# Tuning a nanobody against a peptidase S24/S26 domain protein

The starting design is a 123-residue nanobody set against a peptidase S24/S26A/S26B/S26C domain-containing protein. All structures and binding outcomes here are computed, not measured.

Target sequence: MARGDRVLGWFPVRRVRVRGPSMAPTLADGDVVVVRRSRMPAAGDVVLVRWTSRPGQLSVKRAVRPVDGGWFVLGDNEFGSTDSRELGPAEVLGVVPWRLWPRPRRLPARTPR

Starting nanobody: QVQLVESGGGLVQAGGSLRLSCAASGFTISGSRGGWYRQAPGKEREFVAAIGPSGSYTYYADSVKGRFTISRDNAKNTVYLQMNSLKPEDTAVYYCAVRQSLSDDPDNVEIYWGQGTQVTVSS

Here is the predicted structure of the unmutated complex.
Amino acid sequence: MARGDRVLGWFPVRRVRVRGPSMAPTLADGDVVVVRRSRMPAAGDVVLVRWTSRPGQLSVKRAVRPVDGGWFVLGDNEFGSTDSRELGPAEVLGVVPWRLWPRPRRLPARTPR
Amino acid sequence: QVQLVESGGGLVQAGGSLRLSCAASGFTISGSRGGWYRQAPGKEREFVAAIGPSGSYTYYADSVKGRFTISRDNAKNTVYLQMNSLKPEDTAVYYCAVRQSLSDDPDNVEIYWGQGTQVTVSS
Repeated sequence: MARGDRVLGWFPVRRVRVRGPSMAPTLADGDVVVVRRSRMPAAGDVVLVRWTSRPGQLSVKRAVRPVDGGWFVLGDNEFGSTDSRELGPAEVLGVVPWRLWPRPRRLPARTPR
Repeated sequence: QVQLVESGGGLVQAGGSLRLSCAASGFTISGSRGGWYRQAPGKEREFVAAIGPSGSYTYYADSVKGRFTISRDNAKNTVYLQMNSLKPEDTAVYYCAVRQSLSDDPDNVEIYWGQGTQVTVSS
């Protein structure tokens, strides 16, 4: 029996500050985003992840494809991003549908690499 | 003072080859990602190629795959771009970039840029 009645319409929503240049031009250092808790992103979503290889480290990246141990993720700034090319799989903690600050903007899914 | 100096640009006929060099001074690039961008007149700067700190990882824009090869010589503190089968569409100012990690936080990085070198491909 599904226990989901109390939680189906509710996901934790958190504000997260972006650090570094990895998501430029989509997101800049210091941007504040909204994270909706989810373990099941779609390819192309902007996501908050935890690195399996560095479990104390969180990052905002773009989901590319599922892999053993999580997701392969890339930053939109191909040169400026440290991502799955170097760190391997990442655990998705949530989807990032909006930037809130400095100016609100939707963050649509984009075709992944 | 951190400085990146590109060299090797010039005028070349379509189908020809050039090799760009990017010499770094003021820091050691062996722990840093190297890369190349280019900017054609009236266009935004675009990614061309990147190479990981040890040289074991390379990545290319689709428009240059199979024609361009990025490489590095950490002992000479230098990144290279070998450009073969050049086309007029490759005409641009080519910029070297180096991404330096500043801490164990993977997002805590700084990007240094060169001044650029002109590549012109005539038909």

Residues are numbered sequentially along each chain, not by an antibody scheme.

The nanobody surrounds the target's loop residue F79 with R33, Y37, A97, R99 and I111, while its F47 and Y59 rest against the neighbouring E78. Its R33 and R99 also hydrogen-bond to that loop and form salt bridges with the target's E86. Further along CDR3, D105 and D107 pair with the target's R19 and K61.

Each mutant is compared with the reference, the best design so far.

## 1. P106V

What happens when the nanobody's CDR3 proline becomes valine?

Result: The mutant is predicted to bind better and becomes the reference. Proline lay against the target's W51, Q57, T82 and L87, with a backbone hydrogen bond to T82. Valine keeps that bond and the packing against T82 and L87, and the backbones of both V106 and D104 now bond to the target's Q57. Unlike proline, valine has a backbone NH and no ring restraining it, which may help the loop settle.

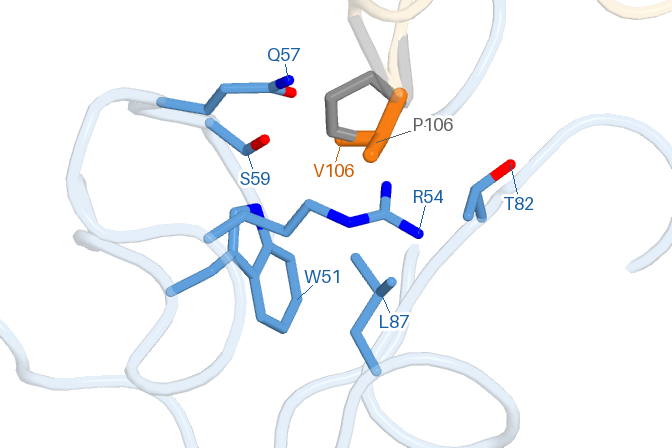
P106V near the target's W51, Q57, T82 and L87, with the old side chain gray, the new one orange and target residues blue. The close-ups each come from a single predicted structure, whose polar contacts are dashed; the text follows the consensus of the predictions, so the two can differ.

## 2. V106I

How does a slightly longer side chain fare at the same position?

Result: Predicted binding is about the same, so valine stays. Isoleucine adds packing against the target's W51, R54 and Q57 but loses the backbone bond to T82. The gain and loss may cancel.

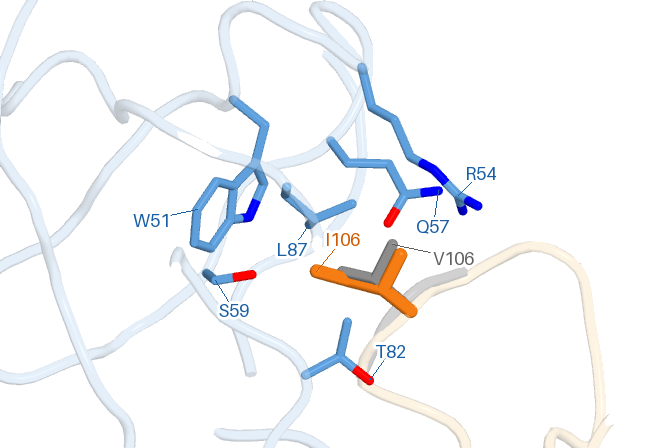
V106I among the target's W51, R54, Q57, T82 and L87.

## 3. D104S

Does it matter if this CDR3 aspartate becomes an uncharged serine?

Result: The prediction hardly moves, and the swap is not kept. Both residues bond to the target's Q57 through their backbone, which probably explains why the side chain matters little.

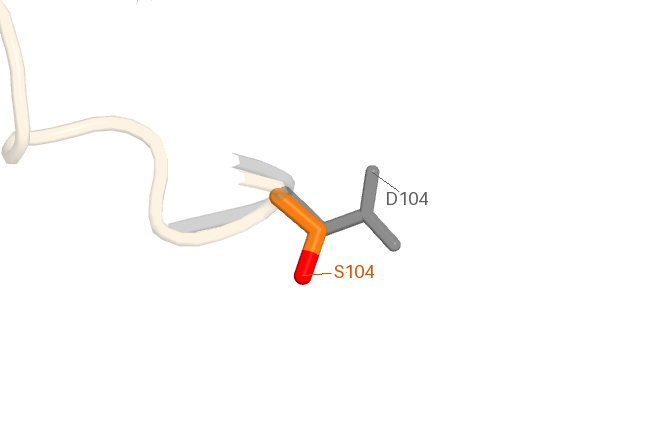
D104S, with no target residue close enough to be drawn.

## 4. Y59L

What if leucine replaces this CDR2 tyrosine?

Result: The mutant is predicted to bind about as well, and tyrosine remains. Leucine rests against the target's E78 just as tyrosine did, so this contact does not seem to need an aromatic ring.

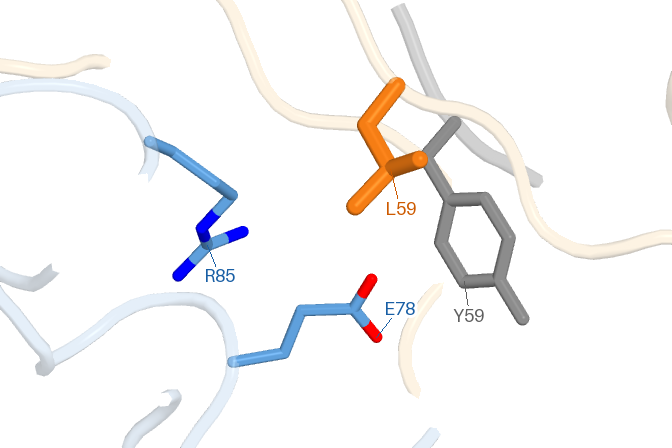
Y59L beside the target's E78 and R85.

## 5. D107E

What follows from lengthening this CDR3 acid by one carbon?

Result: It is predicted to bind far worse and is dropped. Aspartate hydrogen-bonds to the target's S59 and forms a salt bridge with K61, both on strands. With glutamate, the complex cannot be modelled reliably. The charge is unchanged, so the site appears to demand aspartate's shorter reach.

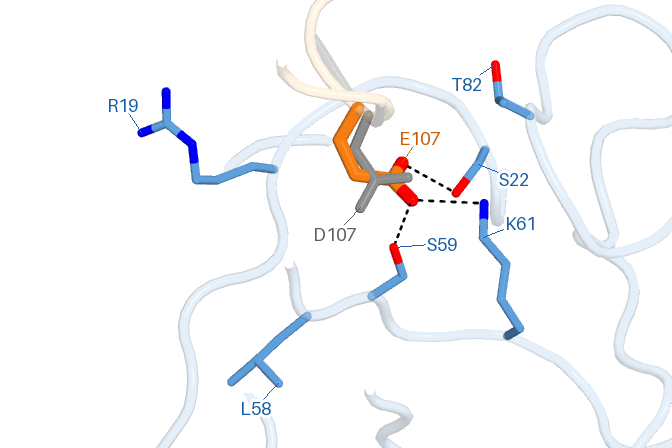
D107E near the target's R19, S59 and K61.

## 6. D107L

And if that aspartate becomes leucine, similar in shape but nonpolar?

Result: Again the mutant is predicted to bind far worse, with no dependable placement, so D107 stays. Leucine can offer neither the hydrogen bond to the target's S59 nor the charge for K61. Together, the two swaps suggest that both length and chemistry count.

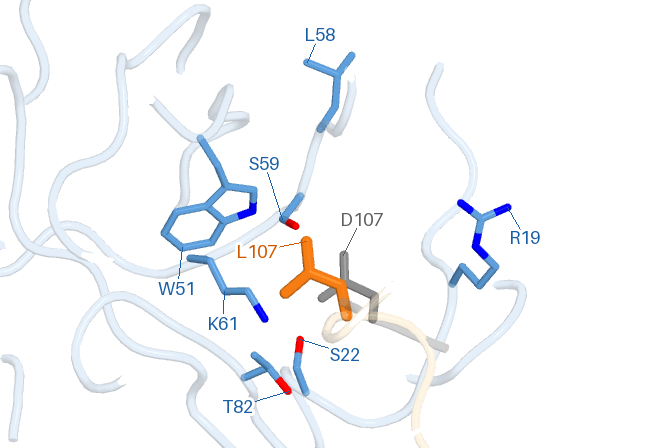
D107L laid onto the earlier pose, near the target's S59 and K61.

## 7. I111W

How does the interface respond to tryptophan at this CDR3 position?

Result: The mutant is predicted to bind worse and is set aside. Isoleucine touches the target's P21 and F79, whereas tryptophan keeps only F79, and the nanobody shifts. Its R33 loses its hold on the target's E78 and F79, moving toward D83, R85 and E86. The bulky ring probably displaces a better arrangement.

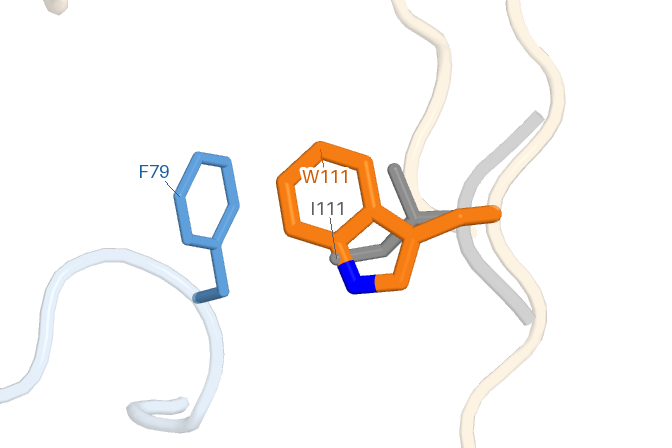
I111W by the target's F79, with the old binder laid onto the new pose.

## 8. G34M

What does methionine do in place of this CDR1 glycine?

Result: This mutant is predicted to bind better and takes over as the reference. The contacts do not explain why: both residues only graze the target's F79, and the nanobody's I111 loses its contact with P21. Methionine might support CDR1 from within the fold, but that is conjecture.

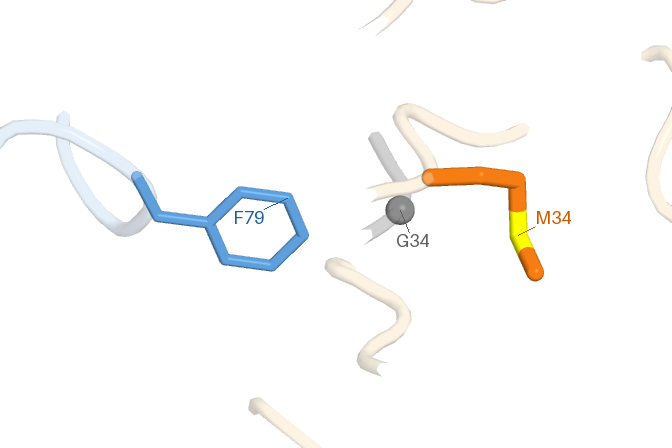
G34M near the target's F79.

## 9. G35S

What about serine at the next glycine along?

Result: Predicted binding is far worse, and glycine is retained. G35 also just brushes the target's F79, yet the serine mutant finds no trustworthy pose. Even a small side chain may crowd the space for that ring or disturb the nanobody's backbone.

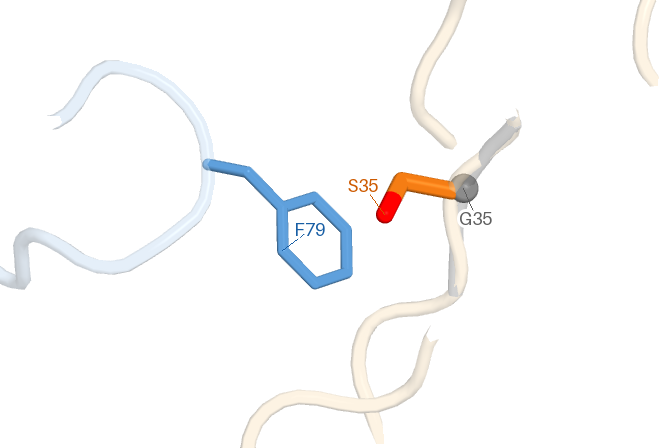
G35S laid onto the earlier pose, near the target's F79.

## 10. Y57R

How does arginine compare with tyrosine at this CDR2 position?

Result: The mutant is predicted to bind better and is carried forward. In the reference, tyrosine touches and hydrogen-bonds to E86 on the target's helix. Arginine still lies against E86 but bonds to the backbone of R85, and its positive charge may suit the nearby acid.

Other contacts rearrange. The nanobody's Y59 now bonds to E86 and its N108 meets R19, while R99 loses its E86 salt bridge, R33 its bond to E78 and V106 its bond to T82. No single contact clearly explains the gain.

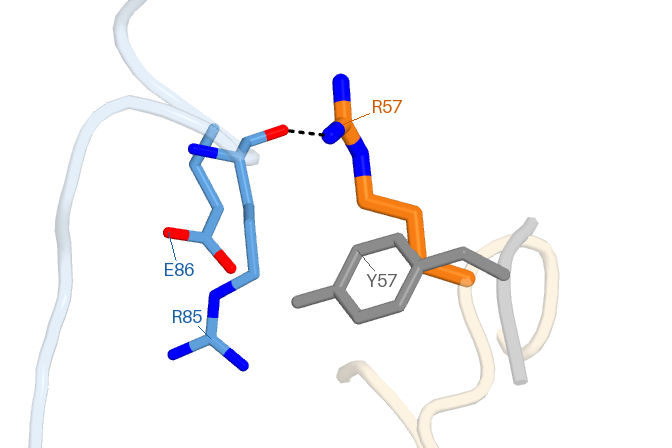
Y57R beside the target's R85 and E86.

## 11. R57E+A97G

What if the new arginine becomes glutamate while a CDR3 alanine shrinks to glycine?

Result: The pair is predicted to bind far worse and is discarded. E57 has no lasting contact with the target, perhaps because E86 repels it. G97 only skims F79, which alanine packed against. The nanobody's W113 now touches F79, but F47 no longer does, and the Y59 bond to E86 disappears. Either swap, or both, could be responsible.

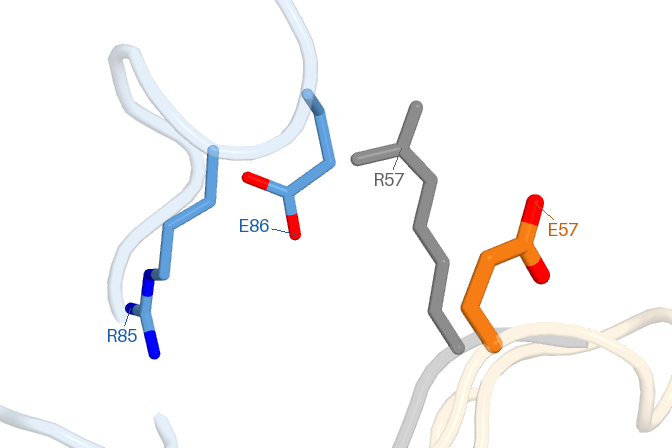
R57E near the target's R85 and E86.

## 12. R99H

What happens when histidine replaces this CDR3 arginine?

Result: The mutant is predicted to bind far worse, so R99 stays. Arginine runs along the target's F79 and G80 and hydrogen-bonds to T82 and the backbone of S81. With histidine, the pose is uncertain. A shorter, mostly neutral ring probably cannot span the same loop.

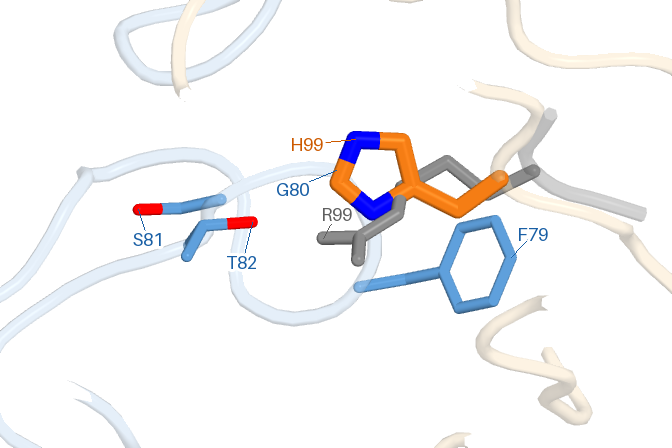
R99H by the target's F79, G80, S81 and T82.

## 13. R33F+R99F

What if phenylalanine replaces the arginines in both CDR1 and CDR3?

Result: This double mutant is predicted to bind far worse, has no reliable pose and is not kept. Phenylalanine could in principle pack against the target's F79. However, it cannot reproduce R99's hydrogen bonds, R33's bonds to the F79 and S81 backbone, or R33's salt bridge with E86. The share of each swap is unknown.

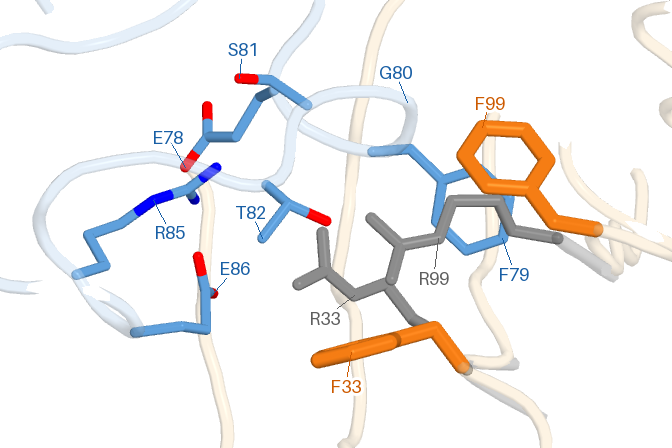
R33F+R99F laid onto the earlier pose, along the target's E78 to T82, R85 and E86.

## 14. G35N+R57L

How do asparagine in CDR1 and leucine in CDR2 fare together?

Result: They are predicted to bind far worse, with no credible placement, and the reference stands. Leucine cannot make arginine's side-chain bond to the target's R85 backbone, and asparagine adds bulk near F79. The G35S result makes position 35 a suspect, though neither swap is tested alone.

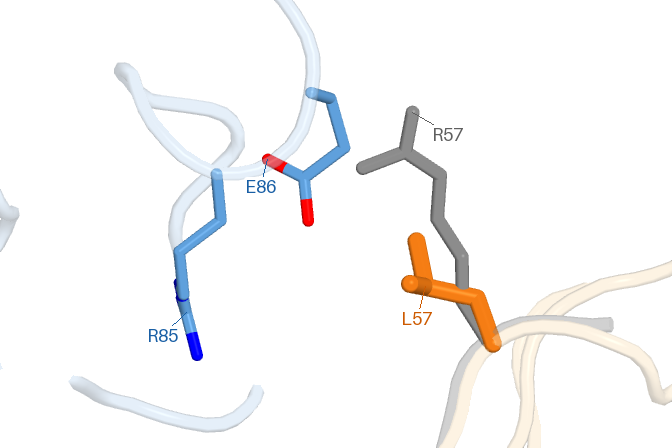
R57L laid onto the earlier pose, near the target's R85 and E86.

## 15. A50R+Q100V

What comes of arginine at position 50 in CDR2 with valine at 100 in CDR3?

Result: The mutant is predicted to bind better, and both swaps enter the reference. Alanine simply touched the target's F79. Arginine keeps that contact, bonds to the E78 backbone and forms salt bridges with E78 and E86, despite lying near the positive R85. The nanobody's R99 gains a bond to the G80 backbone, R33 is no longer close to R85, and Y59 loses its bond to E86.

Neither residue at position 100 contacts the target consistently. The salt bridges offer a plausible explanation, but a contribution from valine cannot be excluded.

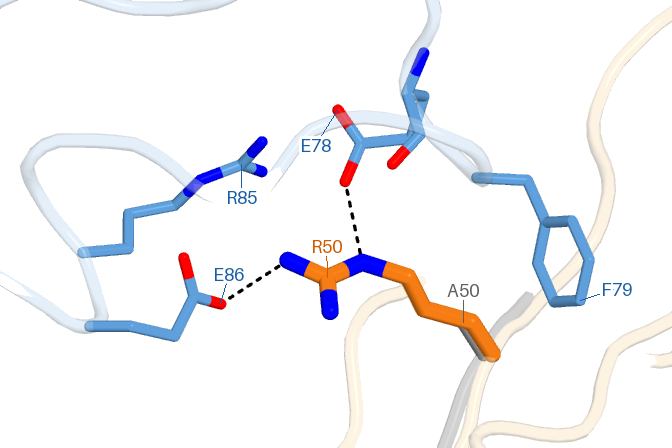
A50R among the target's E78, F79, R85 and E86.

## 16. V109G

What if this CDR3 valine is trimmed to glycine?

Result: The mutant is predicted to bind far worse, and valine is kept. V109 rests against the target's P21, while the glycine version cannot be placed with confidence. Removing the side chain may both erase that nonpolar contact and loosen CDR3.

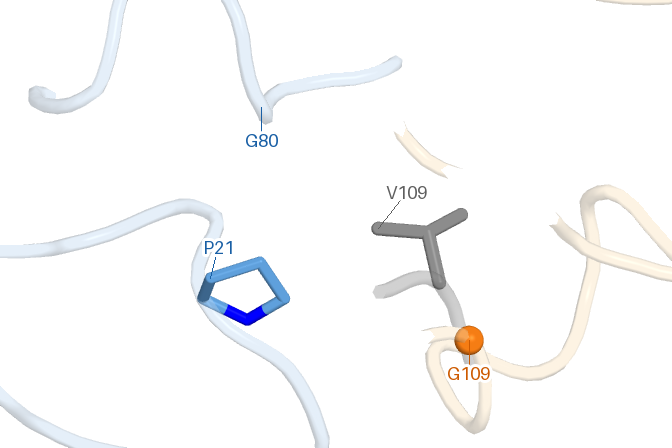
V109G laid onto the earlier pose, near the target's P21 and G80.

## The final design

The best design is mutant 15, which carries G34M+A50R+Y57R+Q100V+P106V. It is predicted to bind far better than the start, and its interface is modelled with confidence.

Final nanobody: QVQLVESGGGLVQAGGSLRLSCAASGFTISGSRMGWYRQAPGKEREFVARIGPSGSRTYYADSVKGRFTISRDNAKNTVYLQMNSLKPEDTAVYYCAVRVSLSDDVDNVEIYWGQGTQVTVSS

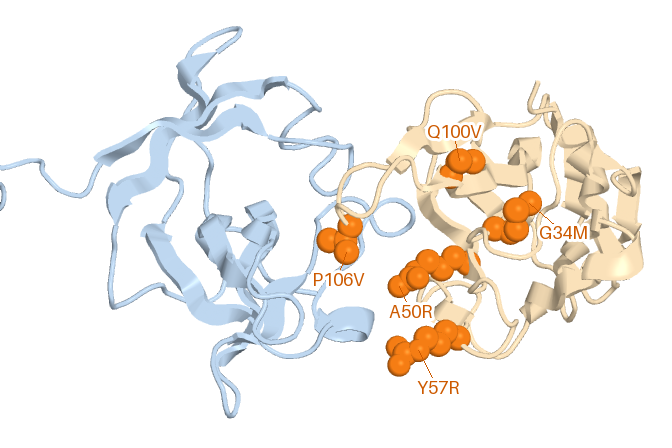
The final complex, with the target pale blue, the binder pale orange and side chains that differ from the start as orange spheres.

## What this target wants

The predictions favor enclosing the target's F79 with the nanobody's Y37, A97, I111 and the stems of R33, R50 and R99. The arginine tips suit the surrounding polar groups: R33 and R99 bond to the target's loop, R33 and R50 pair with its acids, and R57 reaches the R85 backbone.

Along CDR3, they favor aspartate at 107 for the target's S59 and K61, valine or isoleucine at 106 against T82 and L87, and valine at 109 against P21. D105 pairs with the target's R19, though it is never varied. Methionine is preferred to glycine at 34, while 59 tolerates leucine and 104 serine.

The predictions argue against adding a side chain at 35, placing tryptophan at 111, stripping 109, or replacing D107 or R99. Removing R33 or R57 also looks risky, although that evidence comes only from paired swaps.